# Fitting an antibody to a cupin surface

A histidine on a target loop lies within reach of two antibody rings, a phenylalanine and a tyrosine. Around it, loops and strands mix charged and nonpolar side chains. The target is a cupin type-2 domain-containing protein from a Candidatus Bathyarchaeota archaeon, and the binder is an antibody Fv. All structures and binding effects here are computed, not measured.

Target: MEEESMIRVLRTGRESRELLPRDATGGLKVGLTCLAPGENVGAHSTGQNEEVLVVLAGRGLLRADGGEHEISEGCVAYIGPWTEHDVVNTGDGTLAYIYVVAPVGR

Starting antibody: VH: QVQLVQSGAEVKKPGSSVKVSCKASGGIFSFMSISWVRQAPGQGLEWMGGINNYLDTTNYAQKFQGRVTITADESTSTAYMELSSLRSEDTAVYYCARDESFFGTSLFLDVWGQGTMVTVSS VL: QSVLTQPPSVSGAPGQRVTISCTGGNSINIGDNDVHWYQQLPGAAPKLLIYGSRNRRSGVPDRFSGSQSGTSASLAITGLQADDEADYYCQSSDDSLGITFFGGGTQLTVL

Folding the sequences together gives this model.
């Protein structure tokens, strides 16, 4: 009850971590991903969710079955439901992005 | 590199519960899927269930439905498996393992914990 | 309910080739699903050898290979060595139920 304010402001930091857990919101999950050069997240599916990535720094590839998309600082990427994808750091520095995952059809 | 370290051995009485921990280091825990597999003495591997930390979903083998609860704590990068109403036949080594996939493949268990012996005896 | 069937044991002499089969029952369509293979040395946790039916895990010698045909998958080990003496498990999934399962395991003895 007291732990869940209607307005919450968070600083992202410099390491991968969950910022807003799904059970602390109305269904959104928000996190920060920080990848070292050459590192990837690993293939995963959105399932019955949609996802937005916001790239804060660096550059890389958003891979999906059947395609690759370059991403870099300032890019916003949308990933629809049931989409298997991966994110890979192809730059020389840290690739940092925010991800927001939300249920579809609620 | 991802490593999984499990809690220590436990001795339990029939009818009680056990909760085994699995702490991940390396990798990004928020995107990990963790399975639990047990092995009774002299027996084969038996998948119990798993958790997908990205989707926040769990799936259980039918045999364990209702007795097993799998959870994860993001702040400590730790997954848990709790088995209730223990019987002597639940005596086994319990492993956690990271589920992984490659485009076009089903999930496979690429990193394993060291195992936790749980002994159920009166 | 479905069980992956493996022979309980196989044996071979050093330098020989052995194969271990993994056969799905009526409710498991191995032809549509990947099969993964694990080695478990005595007293150790299992470790992944083959994923996606035929892909070797990094660091696994090429004398280990996997194949799949119809309702069956196989693990082949050539140039058999004493250190290959272990239990071997196949794994496959039922994607419609969101579950996975192991075969009964095969004990490999090196004579």
């Amino acid at each position: 009850m007291e732990e869940e304010s209607m307005i919450r402001v968070l600083r992202t930091g410099r390491e991968s971590r969950e910022l807003l857990p799904r059970d602390a919101t109305g269904g959104l999950k928000v996190g920060l991903t920080c990848l070292a050069p050459g590192e990837n997240v690993g293939a995963h599916s959105t399932g019955q969710n949609e996802e937005v990535l916001v790239v804060l720094a660096g550059r890389g590839l958003l891979r999906a079955d059947g395609g690759e998309h370059e991403i870099s600082e300032g890019c916003v990427a949308y990933i629809g439901p049931w989409t298997e994808h991966d994110v890979v750091n192809t730059g020389d520095g840290t690739l940092a992005y925010i991800y927001v995952v939300a249920p579809v059809g609620r | 590199q991802v490593q999984l370290v499990q809690s220590g051995a436990e001795v339990k009485k029939p009818g009680s519960s056990v909760k085994v921990s699995c702490k991940a280091s390396g990798g990004i825990f928020s995107f990990m899927s963790i399975s639990w597999v047990r092995q009774a003495p002299g027996q084969g591997l038996e998948w119990m269930g798993g958790i997908n930390n990205y989707l926040d979903t769990t799936n259980y083998a039918q045999k364990f439905q209702g007795r097993v609860t799998i959870t994860a704590d993001e702040s400590t990068s730790t997954a848990y498996m709790e088995l209730s109403s223990l019987r002597s036949e639940d005596t086994a080594v319990y492993y956690c393992a990271r589920d992984e996939s490659f485009f076009g493949t089903s999930l496979f268990l690429d990193v394993w914990g060291q195992g936790t012996m749980v002994t159920v005896s009166s | 309910q479905s069980v992956l069937t493996q022979p309980p044991s196989v044996s071979g002499a050093p330098g020989q080739r052995v194969t271990i089969s993994c056969t799905g029952g009526n409710s498991i369509n191995i032809g549509d699903n990947d099969v993964h293979w694990y080695q478990q040395l005595p007293g150790a946790a299992p470790k992944l050898l083959i994923y996606g039916s035929r892909n070797r895990r990094s660091g696994v010698p090429d004398r280990f290979s996997g194949s799949q045909s119809g309702t069956s998958a196989s693990l082949a080990i050539t140039g058999l060595q004493a250190d290959d003496e272990a239990d071997y498990y196949c794994q496959s999934s039922d994607d419609s139920l969101g579950i996975t399962f192991f075969g009964g395991g095969t004990q490999l003895t090196v004579l």

H: and L: mark the heavy and light chains, each numbered sequentially, and unprefixed residues belong to the target. Each design edits the working design, the best so far.

## H: phenylalanine 31 to leucine and phenylalanine 103 to histidine

What follows from replacing rings in both CDR-H1 and CDR-H3?

Result: The modelled interaction gets much weaker. H:Phe31 lies against Val41, His44 and Tyr99, while H:Phe103 covers Ala43, Arg63 and Glu84 through Asp86. The variant has no reliable pose, and either edit could be responsible.

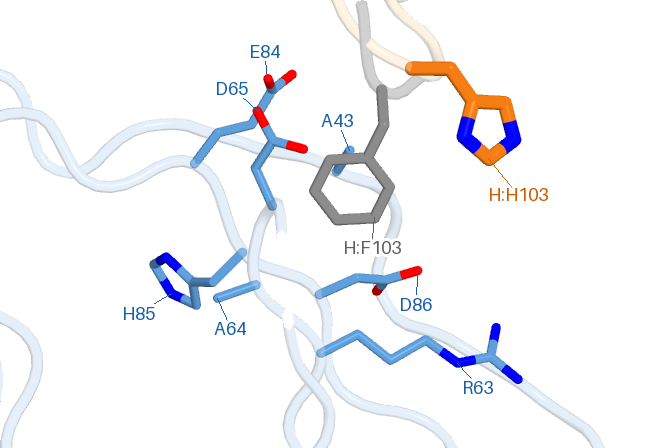
Histidine at H:103, overlaid on the earlier pose near Ala43, Arg63 and Glu84, with the old side chain gray, the new orange and target residues blue. Only one of the repeated predictions is pictured each time, with dashes for its possible hydrogen bonds; the text follows the consensus of the predictions, so the two can differ.

## H: serine 101 to leucine

How does a nonpolar side chain fare at this CDR-H3 position?

Result: This edit is predicted to stabilize the complex greatly, and it enters the working design. Serine hydrogen-bonds to the Ala43 backbone, whereas leucine packs against Ala43, His44 and Glu84. Burying that surface probably outweighs a hydrogen bond that water can also supply.

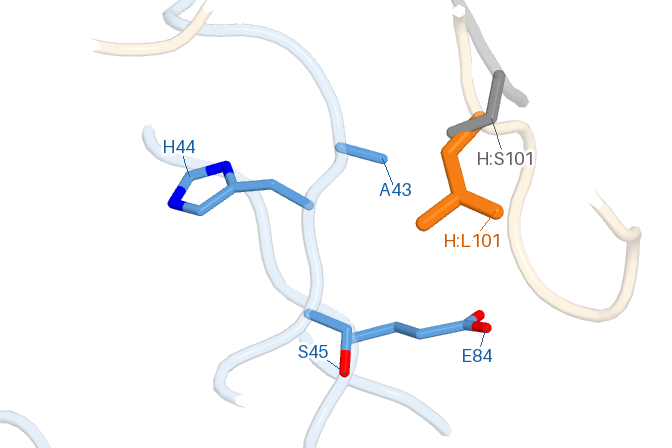
Leucine at H:101 beside Ala43, His44 and Glu84.

## H: leucine 101 to phenylalanine and threonine 105 to valine

What about a ring there, with a hydroxyl removed further along?

Result: Modelled binding weakens sharply. Phenylalanine touches the same residues as leucine, and valine loses threonine's faint contact with Glu84. These small differences do not explain the drop.

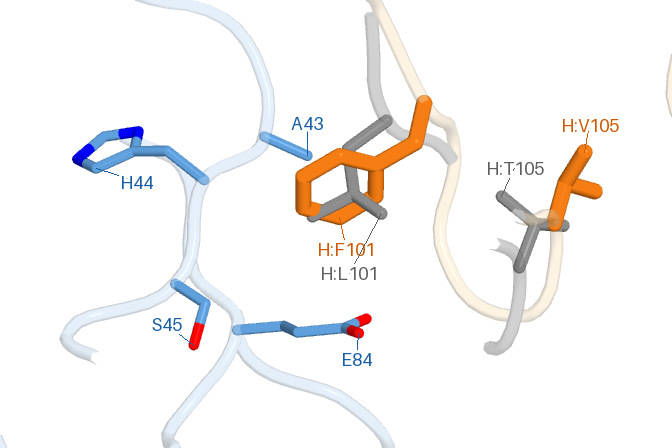
Phenylalanine at H:101 and valine at H:105, with Ala43, His44 and Glu84.

## H: phenylalanine 31 to leucine

What does this CDR-H1 edit do alone?

Result: It is predicted to destabilize the complex severely. No dependable pose remains. Leucine is also hydrophobic, so the surface formed by Val41, His44 and Tyr99 seems to prefer a flat ring.

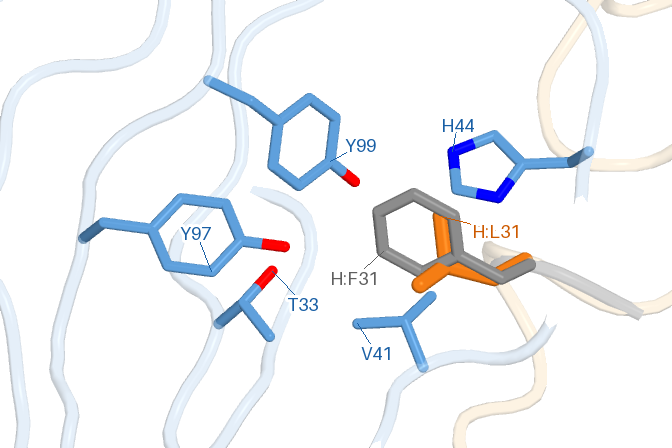
Leucine at H:31, overlaid on the earlier pose near Val41, His44 and Tyr99.

## H: tyrosine 54 to phenylalanine and phenylalanine 102 to leucine

How does the antibody respond to losing a CDR-H2 hydroxyl and a CDR-H3 ring?

Result: The modelled interaction becomes far weaker. H:Tyr54 packs against His44, Glu51 and Val101 and hydrogen-bonds to Glu51, which a phenylalanine side chain cannot do. H:Phe102 only grazes Glu84. That points toward the hydroxyl, but the pose is uncertain and neither edit is isolated.

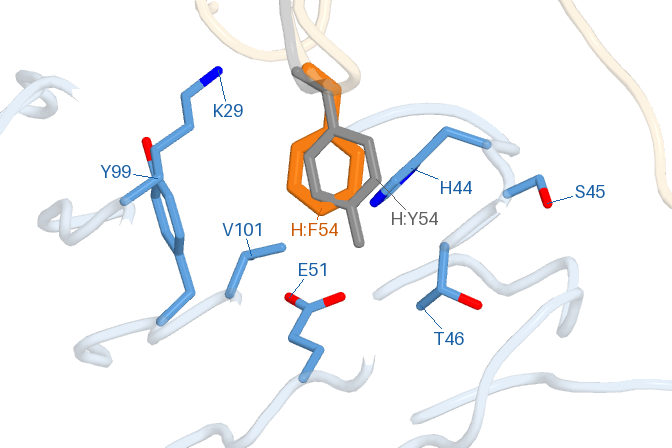
Phenylalanine at H:54 among His44, Glu51 and Val101.

## H: leucine 55 to glutamine, leucine 101 to lysine and glycine 104 to histidine

What do polar side chains bring to CDR-H2 and CDR-H3?

Result: Predicted binding weakens, and the leucines and glycine stay. Glutamine hydrogen-bonds to the Ser45 backbone, lysine forms a salt bridge with Glu84, and histidine bonds to Asp65. Packing against Thr46 and His44 is lost, along with backbone bonds to Arg22 and Glu84. The new polar contacts apparently do not repay those losses.

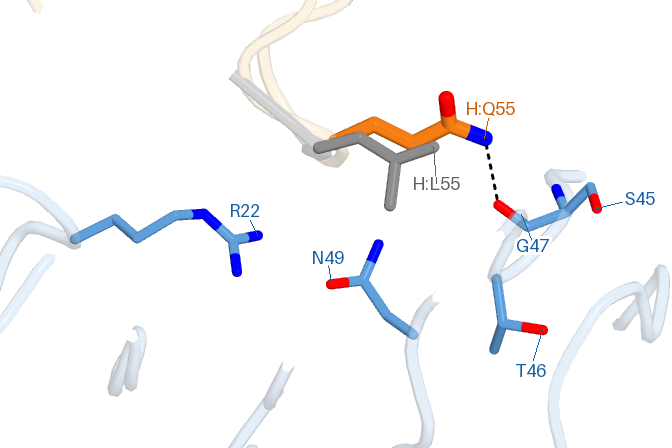
Glutamine at H:55 near Arg22, Ser45 and Thr46.

## H: tyrosine 54 to threonine, aspartate 56 to glutamate and leucine 101 to methionine

What happens when a ring goes and two other side chains lengthen?

Result: A large destabilization is predicted. Threonine is probably too short to reach Glu51, and glutamate could disturb the salt bridges from H:Asp56 to Arg22 and Lys29. Methionine keeps H:101 nonpolar. Without a trustworthy pose, their effects cannot be separated.

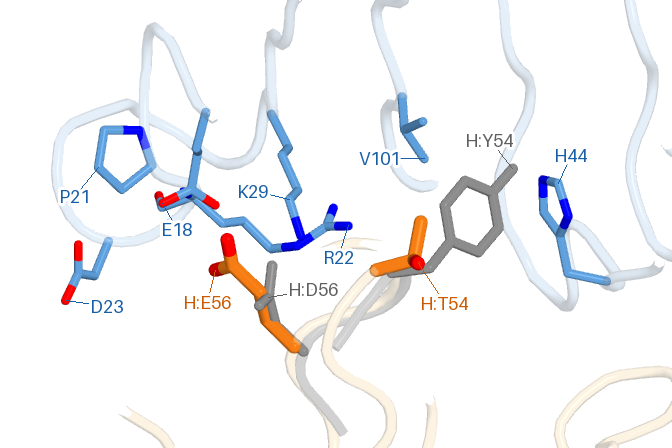
Threonine at H:54 and glutamate at H:56, overlaid on the earlier pose near Arg22, Lys29 and His44.

## H: tyrosine 54 to glycine

What if this position has no side chain?

Result: The modelled complex is much less stable. Glycine could in principle keep the backbone bonds to Arg22 and Lys29, yet no convincing pose emerges. The tyrosine side chain itself therefore appears to be an anchor.

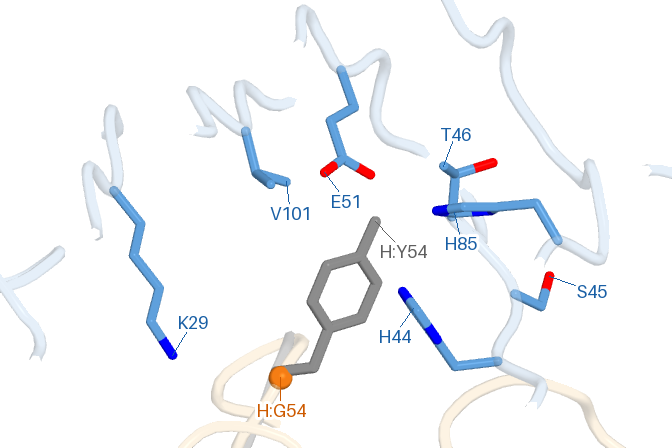
Glycine at H:54, overlaid on the earlier pose near His44, Glu51 and Val101.

## H: serine 30 to tryptophan, tyrosine 54 to tryptophan and glycine 104 to threonine

How does added bulk in each heavy-chain CDR play out?

Result: Computed binding falls steeply. Originally H:Ser30 brushes Lys29 and Tyr99, and the H:Gly104 backbone bonds to Glu84. Larger residues there or in the tyrosine's place may crowd the interface, though the variant gives no firm pose to check.

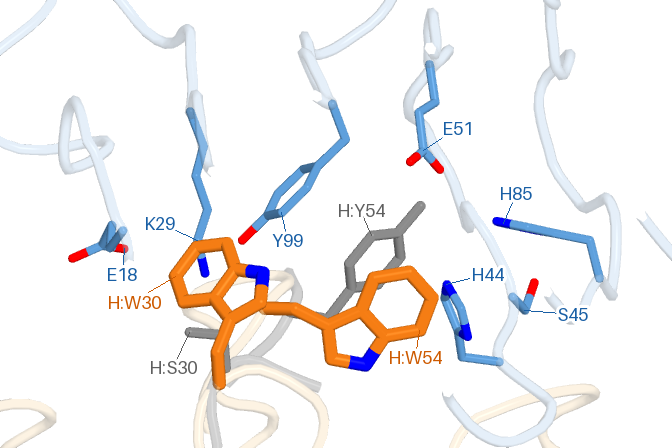
Tryptophans at H:30 and H:54, overlaid on the earlier pose near Lys29, His44 and Tyr99.

## H: tyrosine 54 to glycine and leucine 55 to aspartate

What does a neighbouring negative charge do alongside the glycine?

Result: The pair is predicted to destabilize the complex heavily. Aspartate replaces the leucine resting on Thr46, and the pose is again unresolved. Glycine alone already does this, so aspartate's own effect is unknown.

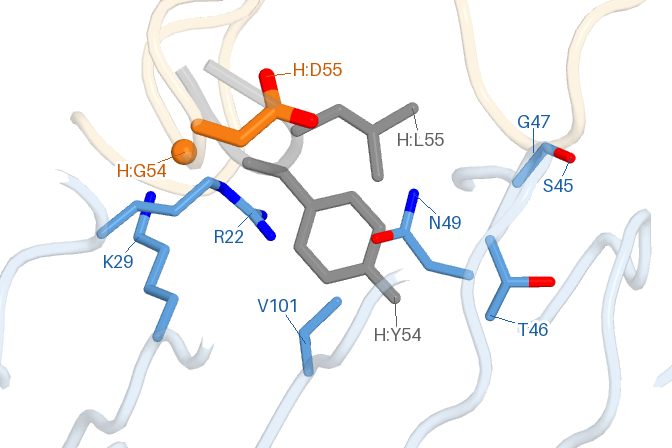
Glycine at H:54 and aspartate at H:55, overlaid on the earlier pose near Arg22, Lys29 and Thr46.

## H: tyrosine 54 to phenylalanine and phenylalanine 103 to lysine; L: serine 96 to isoleucine

How does phenylalanine at H:54 fare with edits in both CDR3 loops?

Result: The modelled interaction gets weaker. Phenylalanine keeps the tyrosine's packing and adds Tyr99, but loses the hydrogen bond to Glu51, so a pose is possible without the hydroxyl. Lysine merely skims Glu84, giving up the broad coverage of H:Phe103. Either loss could matter. L:96 has no lasting contact before or after.

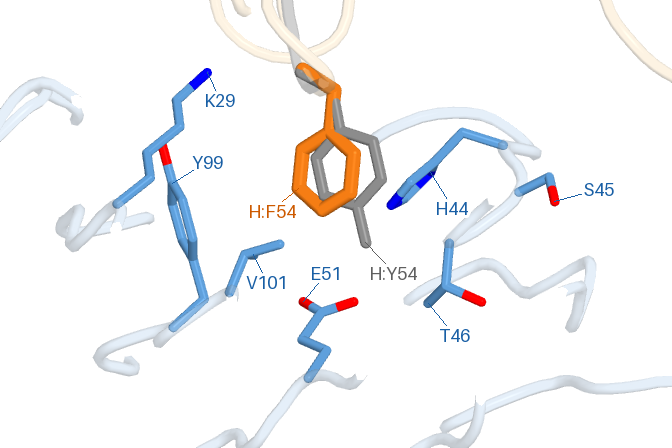
Phenylalanine at H:54 with His44, Glu51, Tyr99 and Val101.

## H: asparagine 53 to phenylalanine, tyrosine 54 to phenylalanine and leucine 101 to arginine

What comes of adjacent CDR-H2 rings and a positive charge in CDR-H3?

Result: Predicted binding is far weaker. The edits enlarge H:Asn53, whose backbone bonds to Lys29, remove the hydroxyl that meets Glu51, and replace leucine's nonpolar packing with a charged group. The pose is too uncertain to single out a cause.

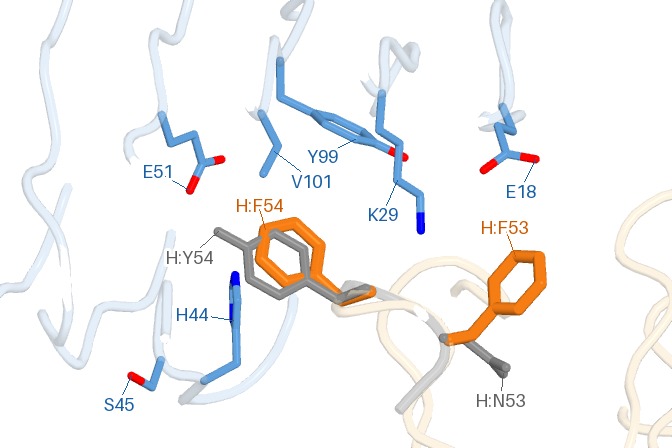
Phenylalanines at H:53 and H:54 near Lys29, His44 and Glu51.

## L: serine 96 to aspartate

What does a negative charge do in CDR-L3?

Result: The modelled interaction is essentially unchanged, and serine stays. Neither residue touches the target consistently, so the charge probably faces solvent.

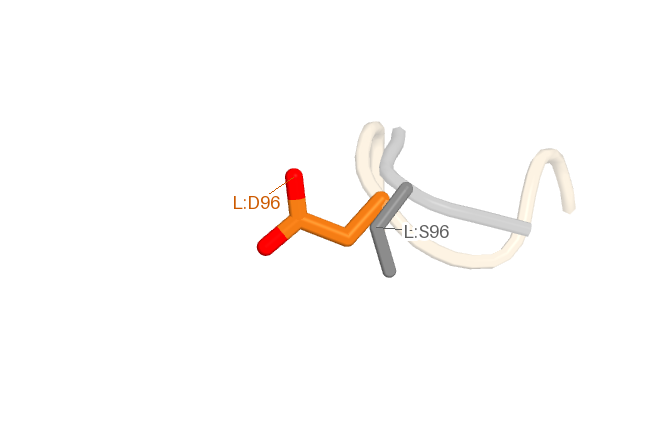
Aspartate at L:96, with no target residue close enough to draw.

## H: isoleucine 28 to leucine and glutamate 100 to arginine; L: aspartate 95 to asparagine

How do a shifted branch and two charge changes at the rim combine?

Result: They are predicted to stabilize the complex, and all join the working design. H:Leu28 settles onto Val41, which isoleucine only brushes. H:Arg100 now grazes Gly42, and L:Asn95 grazes Trp82 and Glu84. L:Ser96 gains packing on Trp82, while H:Leu101 loses His44. Less negative charge may suit the acidic surface around Glu84, but no edit can be credited alone.

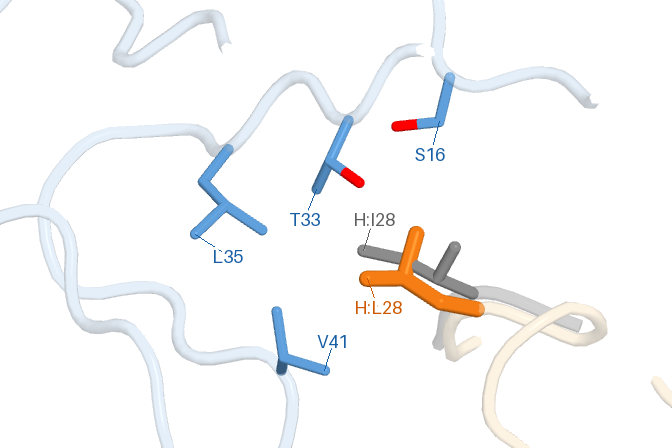
Leucine at H:28 near Ser16, Thr33, Leu35 and Val41.

## H: tyrosine 54 to aspartate and leucine 101 to lysine

What if both these packing positions carry charges?

Result: The modelled interaction weakens drastically. No credible pose is found. Aspartate removes the ring and may repel Glu51, while lysine displaces the leucine lying on Ala43 and Glu84.

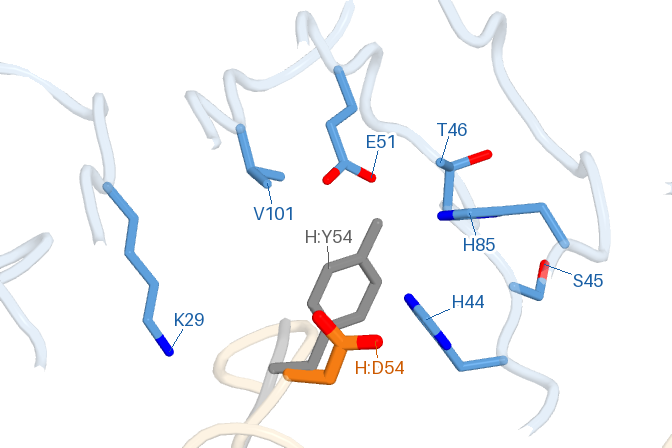
Aspartate at H:54, overlaid on the earlier pose near His44, Thr46 and Glu51.

## H: phenylalanine 31 to histidine and phenylalanine 102 to serine

How does a polar ring in CDR-H1 pair with a small residue in CDR-H3?

Result: The modelled interaction gets stronger, and the working design takes both edits. Histidine keeps the packing on Val41, His44 and Tyr99, consistent with a preference for a flat ring. Serine grazes Glu84 as phenylalanine does, perhaps leaving less nonpolar surface exposed. H:Leu101 regains His44, and H:Leu55 gains packing on Asn49 and a backbone bond to Arg22. Which edit helps is unresolved.

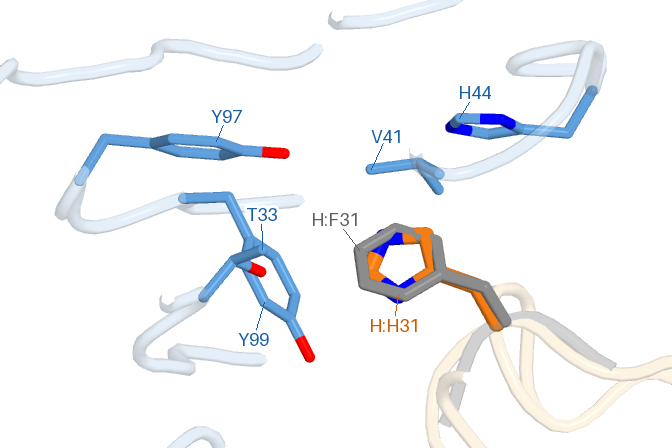
Histidine at H:31 beside Val41, His44 and Tyr99.

## H: leucine 101 to threonine and serine 102 to tyrosine; L: asparagine 95 to phenylalanine

What follows when H:101 shrinks and rings appear in both CDR3 loops?

Result: A large loss of stability is predicted. L:Phe95 packs on Trp82, but H:Thr101 hardly reaches Glu84 and H:Tyr102 finds no steady partner. H:Phe103 also loses Arg63 and His85. The loosened CDR-H3 probably outweighs the light chain's gain.

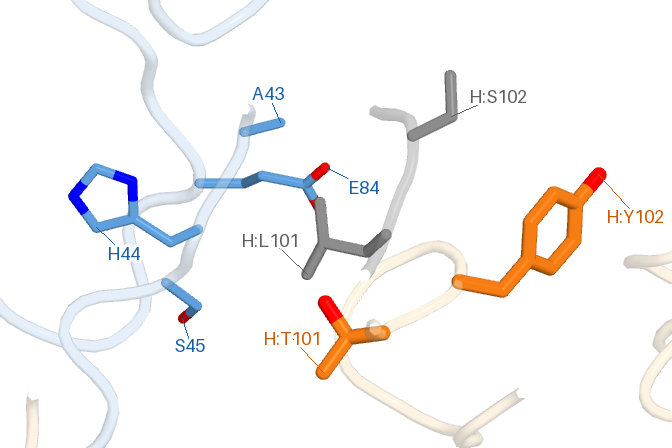
Threonine at H:101 and tyrosine at H:102, with Ala43, His44 and Glu84.

## H: tyrosine 54 to histidine

How does a smaller ring that can hydrogen-bond compare?

Result: It is predicted to destabilize the complex substantially. Histidine still bonds to Glu51 and packs on His44 and Val101, adding Tyr99 but losing packing on Thr46 and Glu51. Despite some gains elsewhere, H:Asp56 loses its Arg22 salt bridge, H:His31 loses His44 and H:Leu55 loses Asn49. The shorter side chain may pull its neighbours out of position.

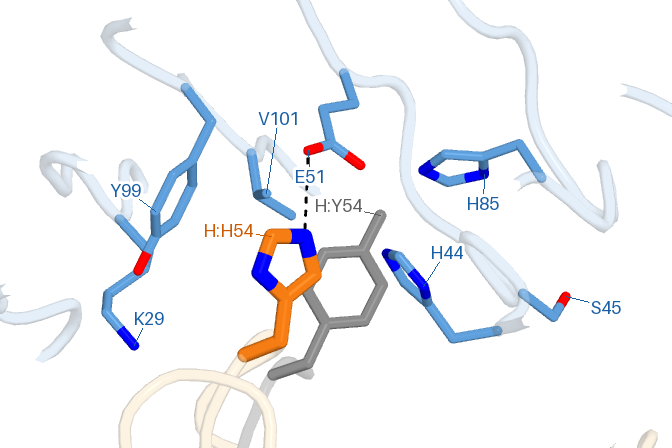
Histidine at H:54 among Lys29, His44, Glu51 and Tyr99.

## What this target wants

The best design carries H:Leu28, H:His31, H:Arg100, H:Leu101, H:Ser102 and L:Asn95. Its predicted binding is far stronger than the starting antibody's, with a confidently modelled interface.

Final antibody: VH: QVQLVQSGAEVKKPGSSVKVSCKASGGLFSHMSISWVRQAPGQGLEWMGGINNYLDTTNYAQKFQGRVTITADESTSTAYMELSSLRSEDTAVYYCARDRLSFGTSLFLDVWGQGTMVTVSS VL: QSVLTQPPSVSGAPGQRVTISCTGGNSINIGDNDVHWYQQLPGAAPKLLIYGSRNRRSGVPDRFSGSQSGTSASLAITGLQADDEADYYCQSSDNSLGITFFGGGTQLTVL

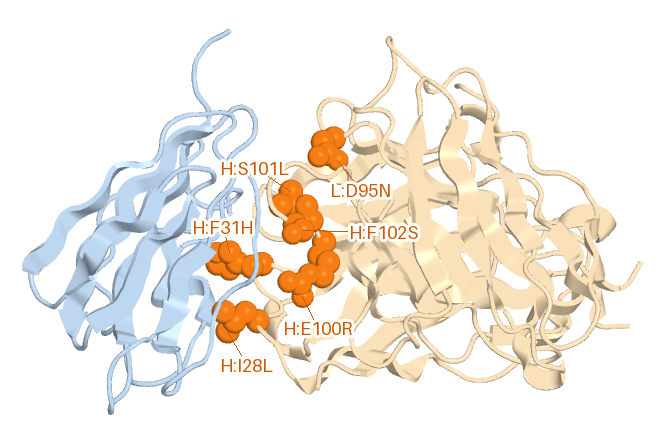
The final complex, with the target pale blue, the antibody pale orange and changed side chains as orange spheres.

The predictions favor tyrosine at H:54, where it combines ring packing with a hydrogen bond to Glu51. Every design replacing it fares worse. They also favor a flat ring, histidine or phenylalanine, at H:31, and leucine at H:101, the clearest gain from a single edit.

Around these, the models support keeping H:Phe103 over Ala43, Arg63 and His85, H:Leu55 on Thr46, H:Asp56 paired with Arg22 and Lys29, and H:Gly104 beside Glu84, although none is tested alone. Less negative charge at the rim and a small H:102 appear in the improved combinations.

The predictions argue against leucine at H:31, against shortening H:54, and against trading established packing for new polar contacts.